Substitutions in a minibinder against a Bacteroidota cupin domain

The starting design is a 92-residue helical minibinder that lies across the strands of a cupin type-2 domain-containing protein from Bacteroidota. All structures and effects on binding described here are computed estimates, not measurements.

Target: MKNTAKELQSIPIESTDINTIREVYNFTRTIEGKELSSFNLIRFIVNPDSLSDLDRHEAKEYWYFAKGNGLLYINGNEVQAKEGEVYFFDSLVTHQVKNLSHETNLEILSIWW

Starting design: SEEDRKAYADREQFHRLLKEMMKLVAEFLNDDPDEDKFKDALEKLADFAEDVGQKDLADEVESLADAADNPRDIIAVLIDGLPKLYSIFADD

Predicted starting complex, target first:
């Protein structure tokens, strides 16, 4: 079967941050009578030279650096995050990223639950 | 110990699967899906779950993968399975 992201894009998309753009994707919760767990998939973009909001929450979260690099702060500790890497934030771990590029967006996929 | 080495290897393999799966999700969201790669990723996820003693999860992933017939459902199965495996392989 050949479906495209076009069908997925019929799902509402939100943008909430002044320094970032967020796309929120909702998925079917039931496949053939089996209920999937609730989860959230977000793609967010950090503008050039910009710092994301500092976040801290009970939900657990993975970040995948889909495009670009950043300076990632995890509980205040700096990490050079490279394109293609994944970082995990356990419950209540603070996280924030700065896009060090002057020209290109930093794109991150997040799964949180 | 050998138990420590296995735990480390399993955790490293989980992280490799996670990166592969997230890359596939990113490609799909950019309108460049490869359904065969998604199916392969689901098989690897189920096999890995079984190898690390999570047979109920492996069976669930396989059942959902058999029932999924479009990329959206396939992605949903991948994303549902990752948090369930996390509780086993996280550093806590």

Binder helix 1 lays L18, M22, V25 and L29 on a largely hydrophobic surface that includes target Y62, Y64, V86, L109 and I111. From helix 4, binder I79 meets target F27, F39, L41 and I111, while P83 and Y86 rest against target W113. Helix 3 touches the target loop around I31. Hydrogen bonds join binder N30 to target R43 and binder D80 to target S37.

Round 1. On this prediction, K23->R leaves binding about the same. In helix 1, lysine only grazes target Y64, whereas arginine lies against it with the charge preserved. Binder I79 meanwhile loses target L41. The substitution is not kept.

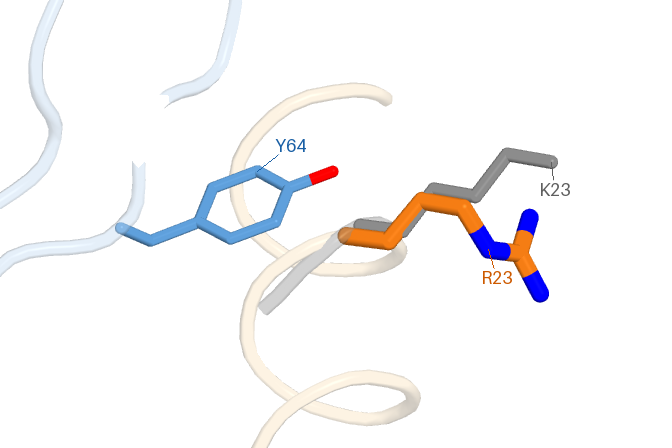
K23->R beside target Y64, with the old side chain gray, the new one orange and target residues blue. Only one of the repeated predictions is pictured each time, with dashes for its possible hydrogen bonds; the text counts only contacts that most of the models share.

Round 2. For D31->F, predicted binding is lower. Neither side chain at this binder loop position holds a steady contact with the target, so the ring gains nothing, while binder A76 and I79 lose target F27 and L41, respectively. The effect may be indirect, and D31 stays.

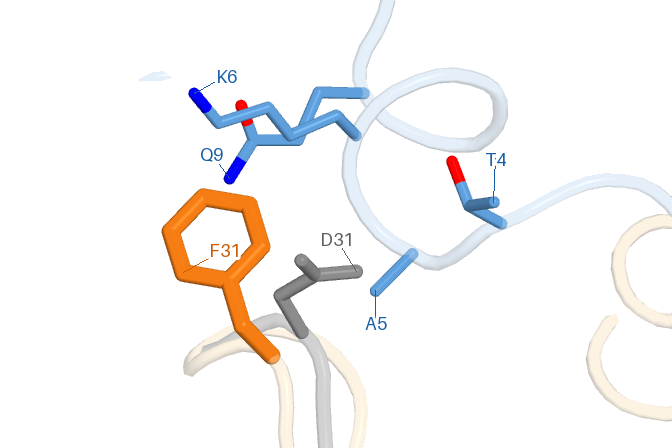
D31->F with target T4, A5, K6 and Q9.

Round 3. As modelled, M22->Q is a large loss for binding. Methionine reaches from helix 1 onto target Y64, L109 and I111; with glutamine, the binder has no reliable placement. The two are similar in length, so the likely cause is a polar amide, which is costly to strip of water against a hydrophobic surface. M22 stays.

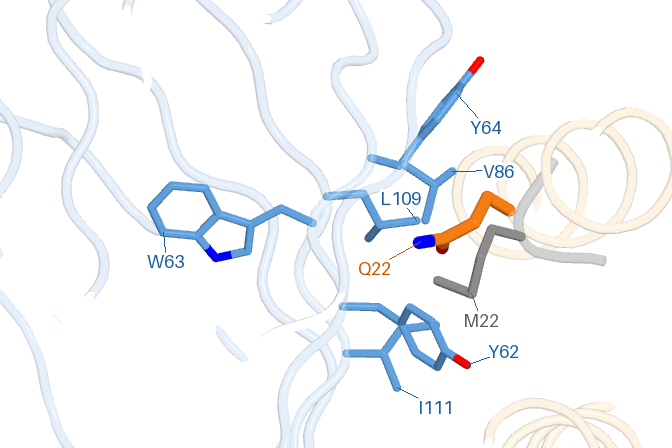
M22->Q with target Y62, Y64, V86, L109 and I111.

Round 4. D91->E seems to help predicted binding. Neither acid, near the binder's C terminus, engages the target steadily, and binder V25 loses target L41, so the contacts do not explain the gain. This variant becomes the current lead.

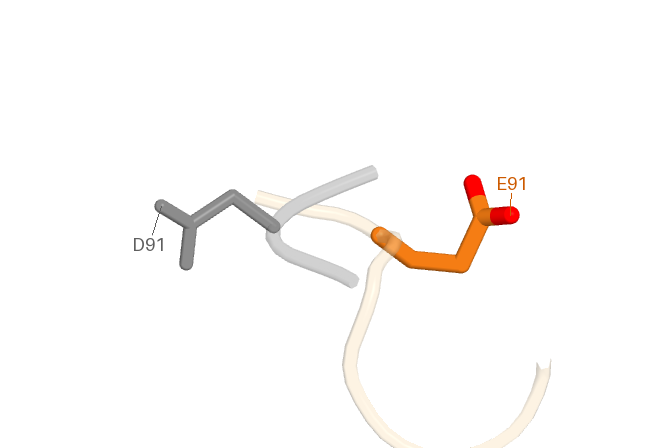
D91->E, with no target residue close enough to be drawn.

Round 5. I79->V is predicted to make little difference to binding. One carbon shorter, valine in helix 4 keeps target F39 and I111 but gives up F27 and L41. Binder K19, F28 and Y86 also shed contacts. The position appears to tolerate a smaller hydrophobic residue, but the current lead is unchanged.

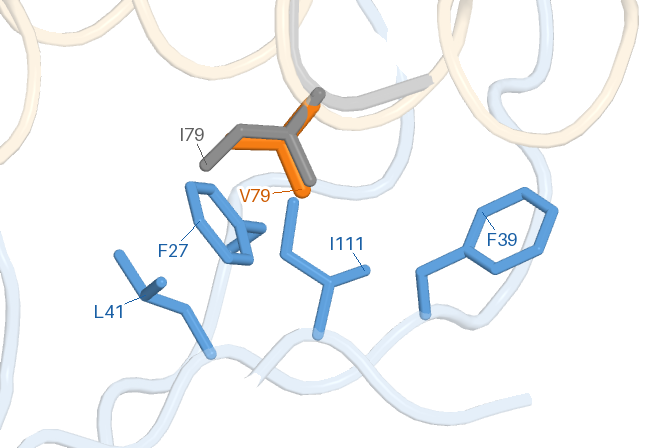
I79->V with target F27, F39, L41 and I111.

Round 6. For D31->M/E35->V, computed binding is much lower. Binder D31 skims target T4, A5 and K6, whereas methionine finds no lasting partner; position 35, in helix 2, has none in either form. Salt bridges appear elsewhere, but binder R72 loses its hydrogen bond to target T28 and binder F28 leaves target A5. These shifts hardly explain so large a drop. Both substitutions are discarded.

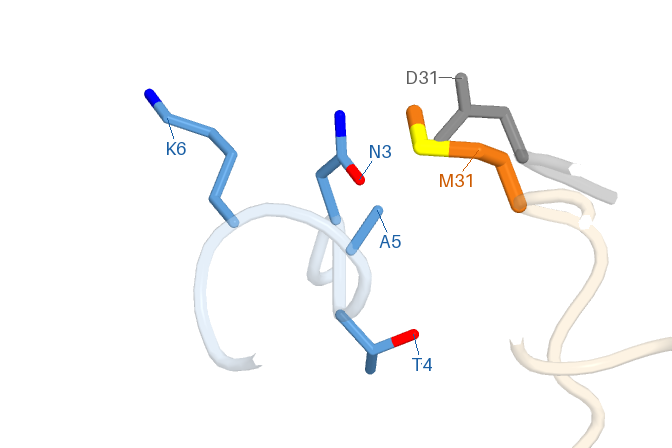
D31->M with target N3, T4, A5 and K6.

Round 7. In the model, V25->A is a loss for binding. Valine in helix 1 rests on target L109, which alanine scarcely reaches, and neighboring binder L29 also loses that leucine. Thinner hydrophobic cover probably outweighs the new contacts elsewhere, including a salt bridge from binder D73 to target R29. V25 stays.

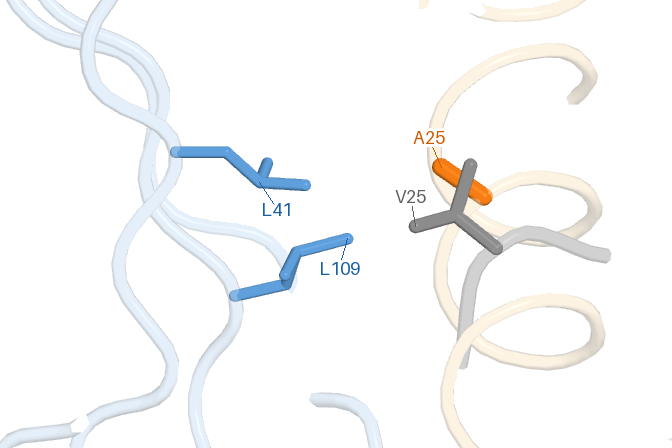
V25->A with target L41 and L109.

Round 8. L29->K/R72->K seems to hurt predicted binding severely. Leucine in helix 1 covers target Y25 and L109. Lysine keeps Y25 and pairs with target E23, but leaves L109 and brings positive charge close to target R43, which loses its hydrogen bond to binder N30. In helix 4, K72 lacks the arginine's contact with target L8 and hydrogen bond to target T28. Either substitution could be responsible, and neither is kept.

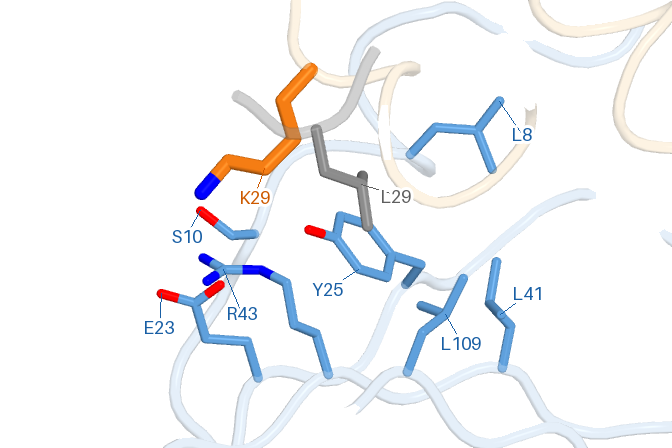
L29->K with target E23, Y25, R43 and L109.

Round 9. On this prediction, L29->V/E35->R/P83->R weakens binding. Binder V29 retains target Y25 and L109, and position 35 remains out of contact. In helix 4, R83 stays on target W113, as proline did, and adds a hydrogen bond to target S37, while binder D80 loses one to that serine. Competition for S37 is a possible cost, though no substitution is isolated. All are discarded.

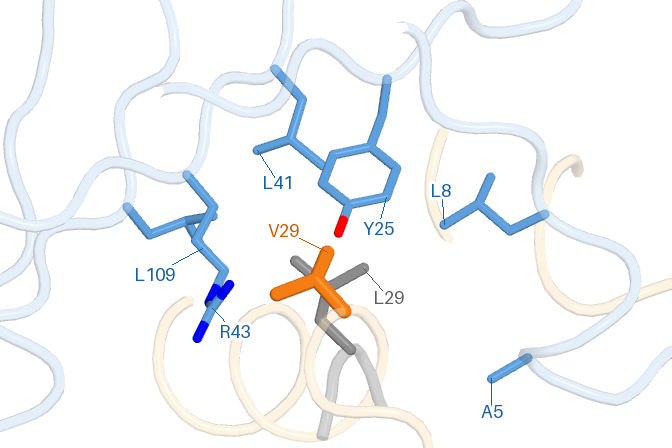
L29->V with target Y25, L41, R43 and L109.

Round 10. For D73->Q/Y86->H, predicted binding is higher. Both lie in helix 4. Glutamine keeps the aspartate's contact with target I31 without carrying a charge. Histidine gives up target K60 but stays among target Y62, F88 and W113, and adds a hydrogen bond to Y62. A compact polar ring plausibly suits this aromatic cluster, although the credit belongs to the pair. Both join E91 in the current lead.

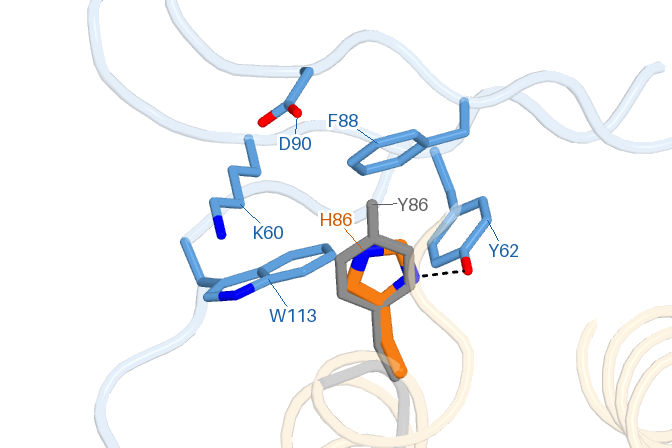
Y86->H with target K60, Y62, F88 and W113.

Round 11. As modelled, L18->M/S63->D/A76->T is a loss for binding. In helix 1, M18 keeps target Y62 but lets go of V86. In helix 3, D63 loses the serine's hydrogen bond to target K34 and forms no salt bridge in its place. Binder T76 meets target F27 as alanine did, but binder I75 loses it. Several small costs may add up, and the set is dropped.

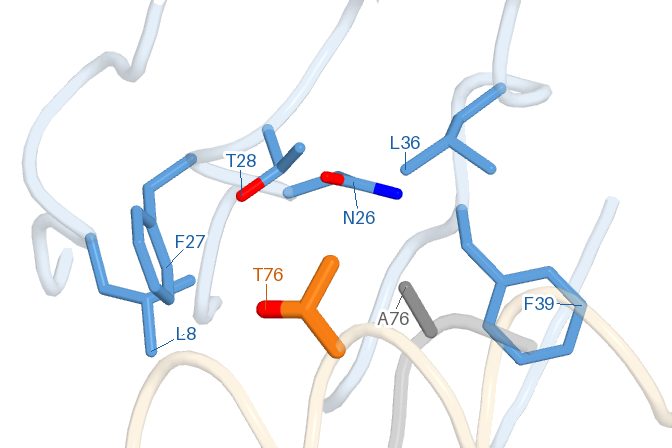
A76->T with target F27, T28, L36 and F39.

Round 12. M22->N/L29->Y/N70->Q seems to hurt predicted binding greatly. The complex no longer has a dependable arrangement, so new contacts cannot be read. In the current lead, binder L29 touches target Y25 and loop residue N70 has no steady partner. An amide replacing M22 on the hydrophobic patch is the main suspect, given round 3, though the bulky tyrosine may contribute. None is kept.

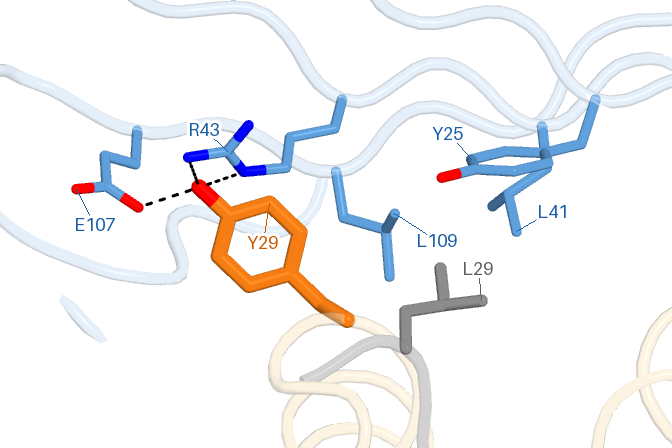
L29->Y with target Y25, L41, R43 and L109.

Round 13. L18->N/L29->A/I79->T is predicted to make binding weaker. Binder N18 only brushes target Y62 and V86, A29 leaves target Y25, and T79 keeps target F39 and I111 but not L41. Binder K19 also loses its salt bridge to target E85, and N30 its bond to target R43. Each substitution removes hydrophobic surface, a likely shared cause. The current lead stands.

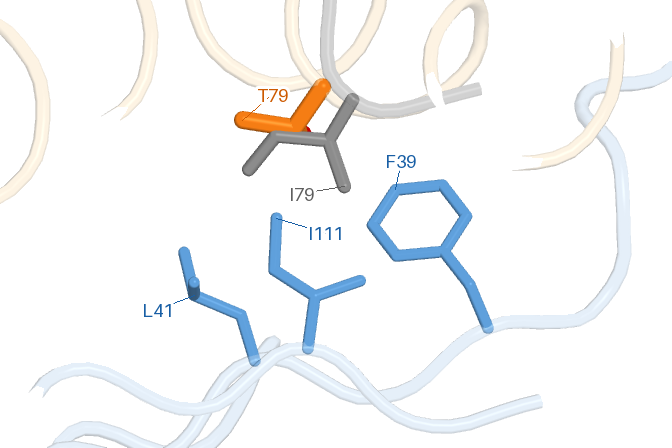
I79->T with target F39, L41 and I111.

Round 14. For L18->F/E91->L, modelled binding is lower. Binder F18 covers the same target Y62 and V86 as leucine, and L91 reaches target Y62 where glutamate only skimmed target F88. However, binder K19 parts from target E85, and binder I79 from target L41. The added hydrophobic bulk may disturb the fit nearby. Neither substitution is retained.

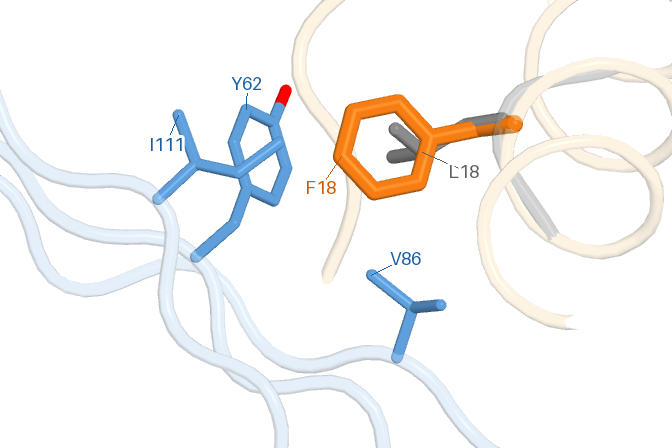
L18->F with target Y62, V86 and I111.

Round 15. In the prediction, L29->I/A90->I is roughly neutral for binding. Binder I29 keeps target Y25 and adds contact with target R43, preserving the leucine's size and hydrophobicity. At the end of helix 4, I90 makes only glancing contact with target Y62 and F88, which alanine does not reach. The pair is not carried forward.

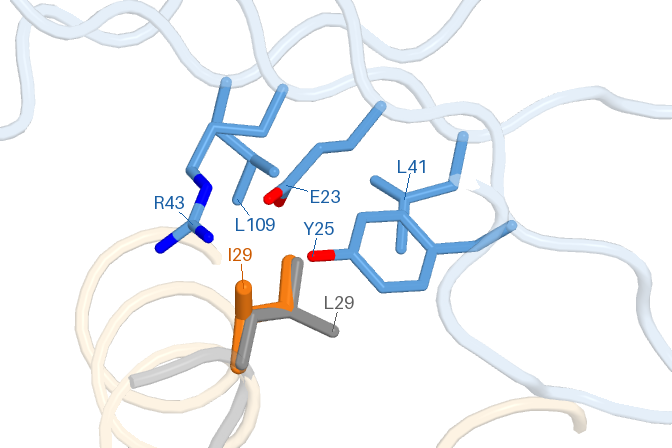
L29->I with target E23, Y25, L41, R43 and L109.

Round 16. K23->T seems to hurt predicted binding. Threonine forms a hydrogen bond to target Y64, which lysine hardly touches, but binder K19, a helical turn away, loses target V86 and its salt bridge to target E85. Since arginine was tolerated, a long basic side chain may suit this position better than a short, branched one less comfortable in a helix. K23 stays.

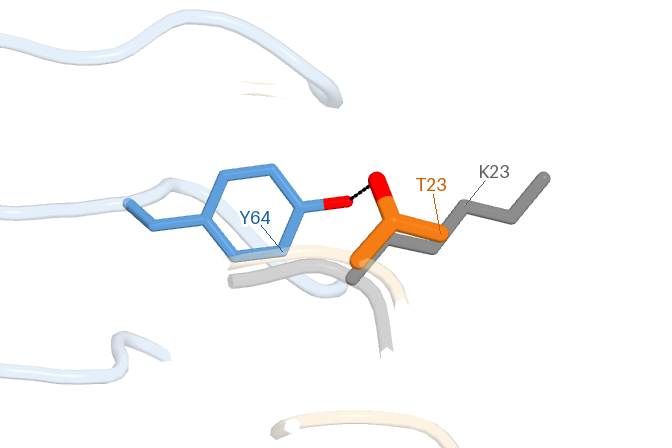
K23->T beside target Y64.

Round 17. On this prediction, M22->E/R72->A/D80->L makes binding far weaker. No trustworthy placement of the binder emerges. Glutamate would put a charge against target Y64, L109 and I111, alanine shortens the side chain that rests on target F27, and leucine cannot make the aspartate's hydrogen bonds to target S37. Any of these could matter, and all are discarded.

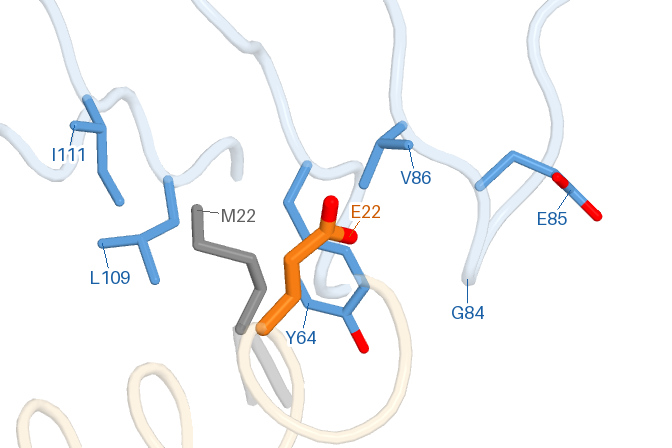
M22->E, with the variant laid onto the earlier design's pose, near target Y64, V86, L109 and I111.

Round 18. For M22->F/F48->L/P83->L, computed binding is higher. Binder F22 keeps target Y64, L109 and I111 and extends to Y62 and V86. Binder L83 spreads beyond the proline's contact with target W113 to F39, Y62 and I111. Position 48, in helix 2, has no steady target contact in either form. Fuller hydrophobic coverage probably outweighs the lost salt bridge between binder K19 and target E85, though no substitution is tested alone. All three are kept.

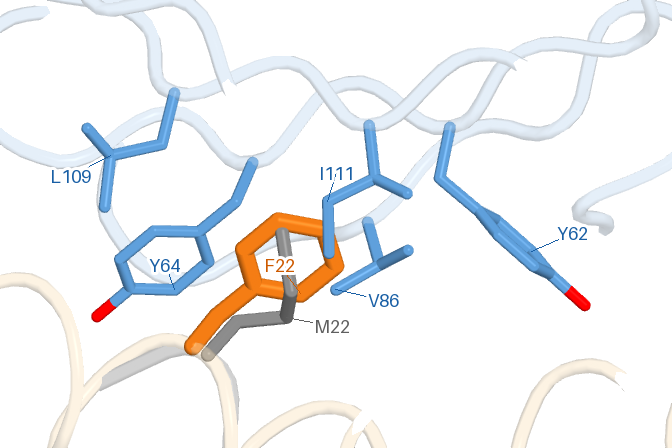
M22->F with target Y62, Y64, V86, L109 and I111.

The round 18 design, carrying M22->F/F48->L/D73->Q/P83->L/Y86->H/D91->E, is the best overall. Its interface is modelled with confidence, and its predicted binding is far stronger than that of the starting design.

Final design: SEEDRKAYADREQFHRLLKEMFKLVAEFLNDDPDEDKFKDALEKLADLAEDVGQKDLADEVESLADAADNPRQIIAVLIDGLLKLHSIFAED

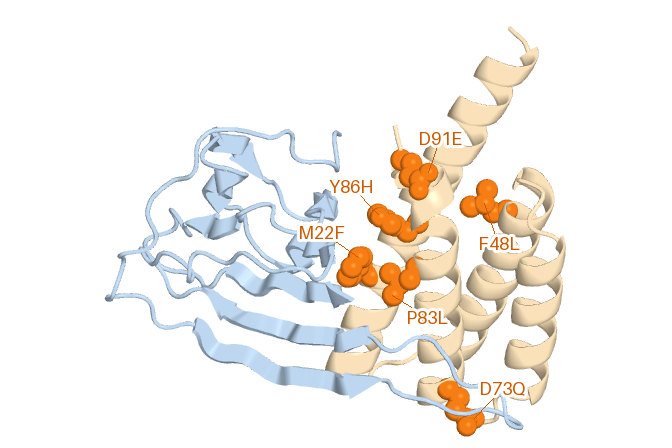
The final complex, with the target pale blue, the binder pale orange and side chains that differ from the start as orange spheres.

The predictions favor broad hydrophobic coverage of the target's strands. Binder position 22 appears central, calling for methionine or phenylalanine over target Y64, L109 and I111. Around it, the favored binder residues are leucine at 18, valine rather than alanine at 25, leucine or isoleucine at 29, and isoleucine or valine at 79. Binder L83 and H86 suit the aromatic area around target Y62 and W113, although each arrived with other substitutions. At the margins, the best design retains hydrogen bonds from binder N30 to target R43 and from binder D80 to target S37.

The predictions weigh most heavily against a polar or charged residue at binder position 22. They also disfavor threonine at 23, hydrophobic replacements for D31 and, less certainly, positive charge beside target R43. A new hydrogen bond or salt bridge is not expected to help reliably when existing packing is lost along with it.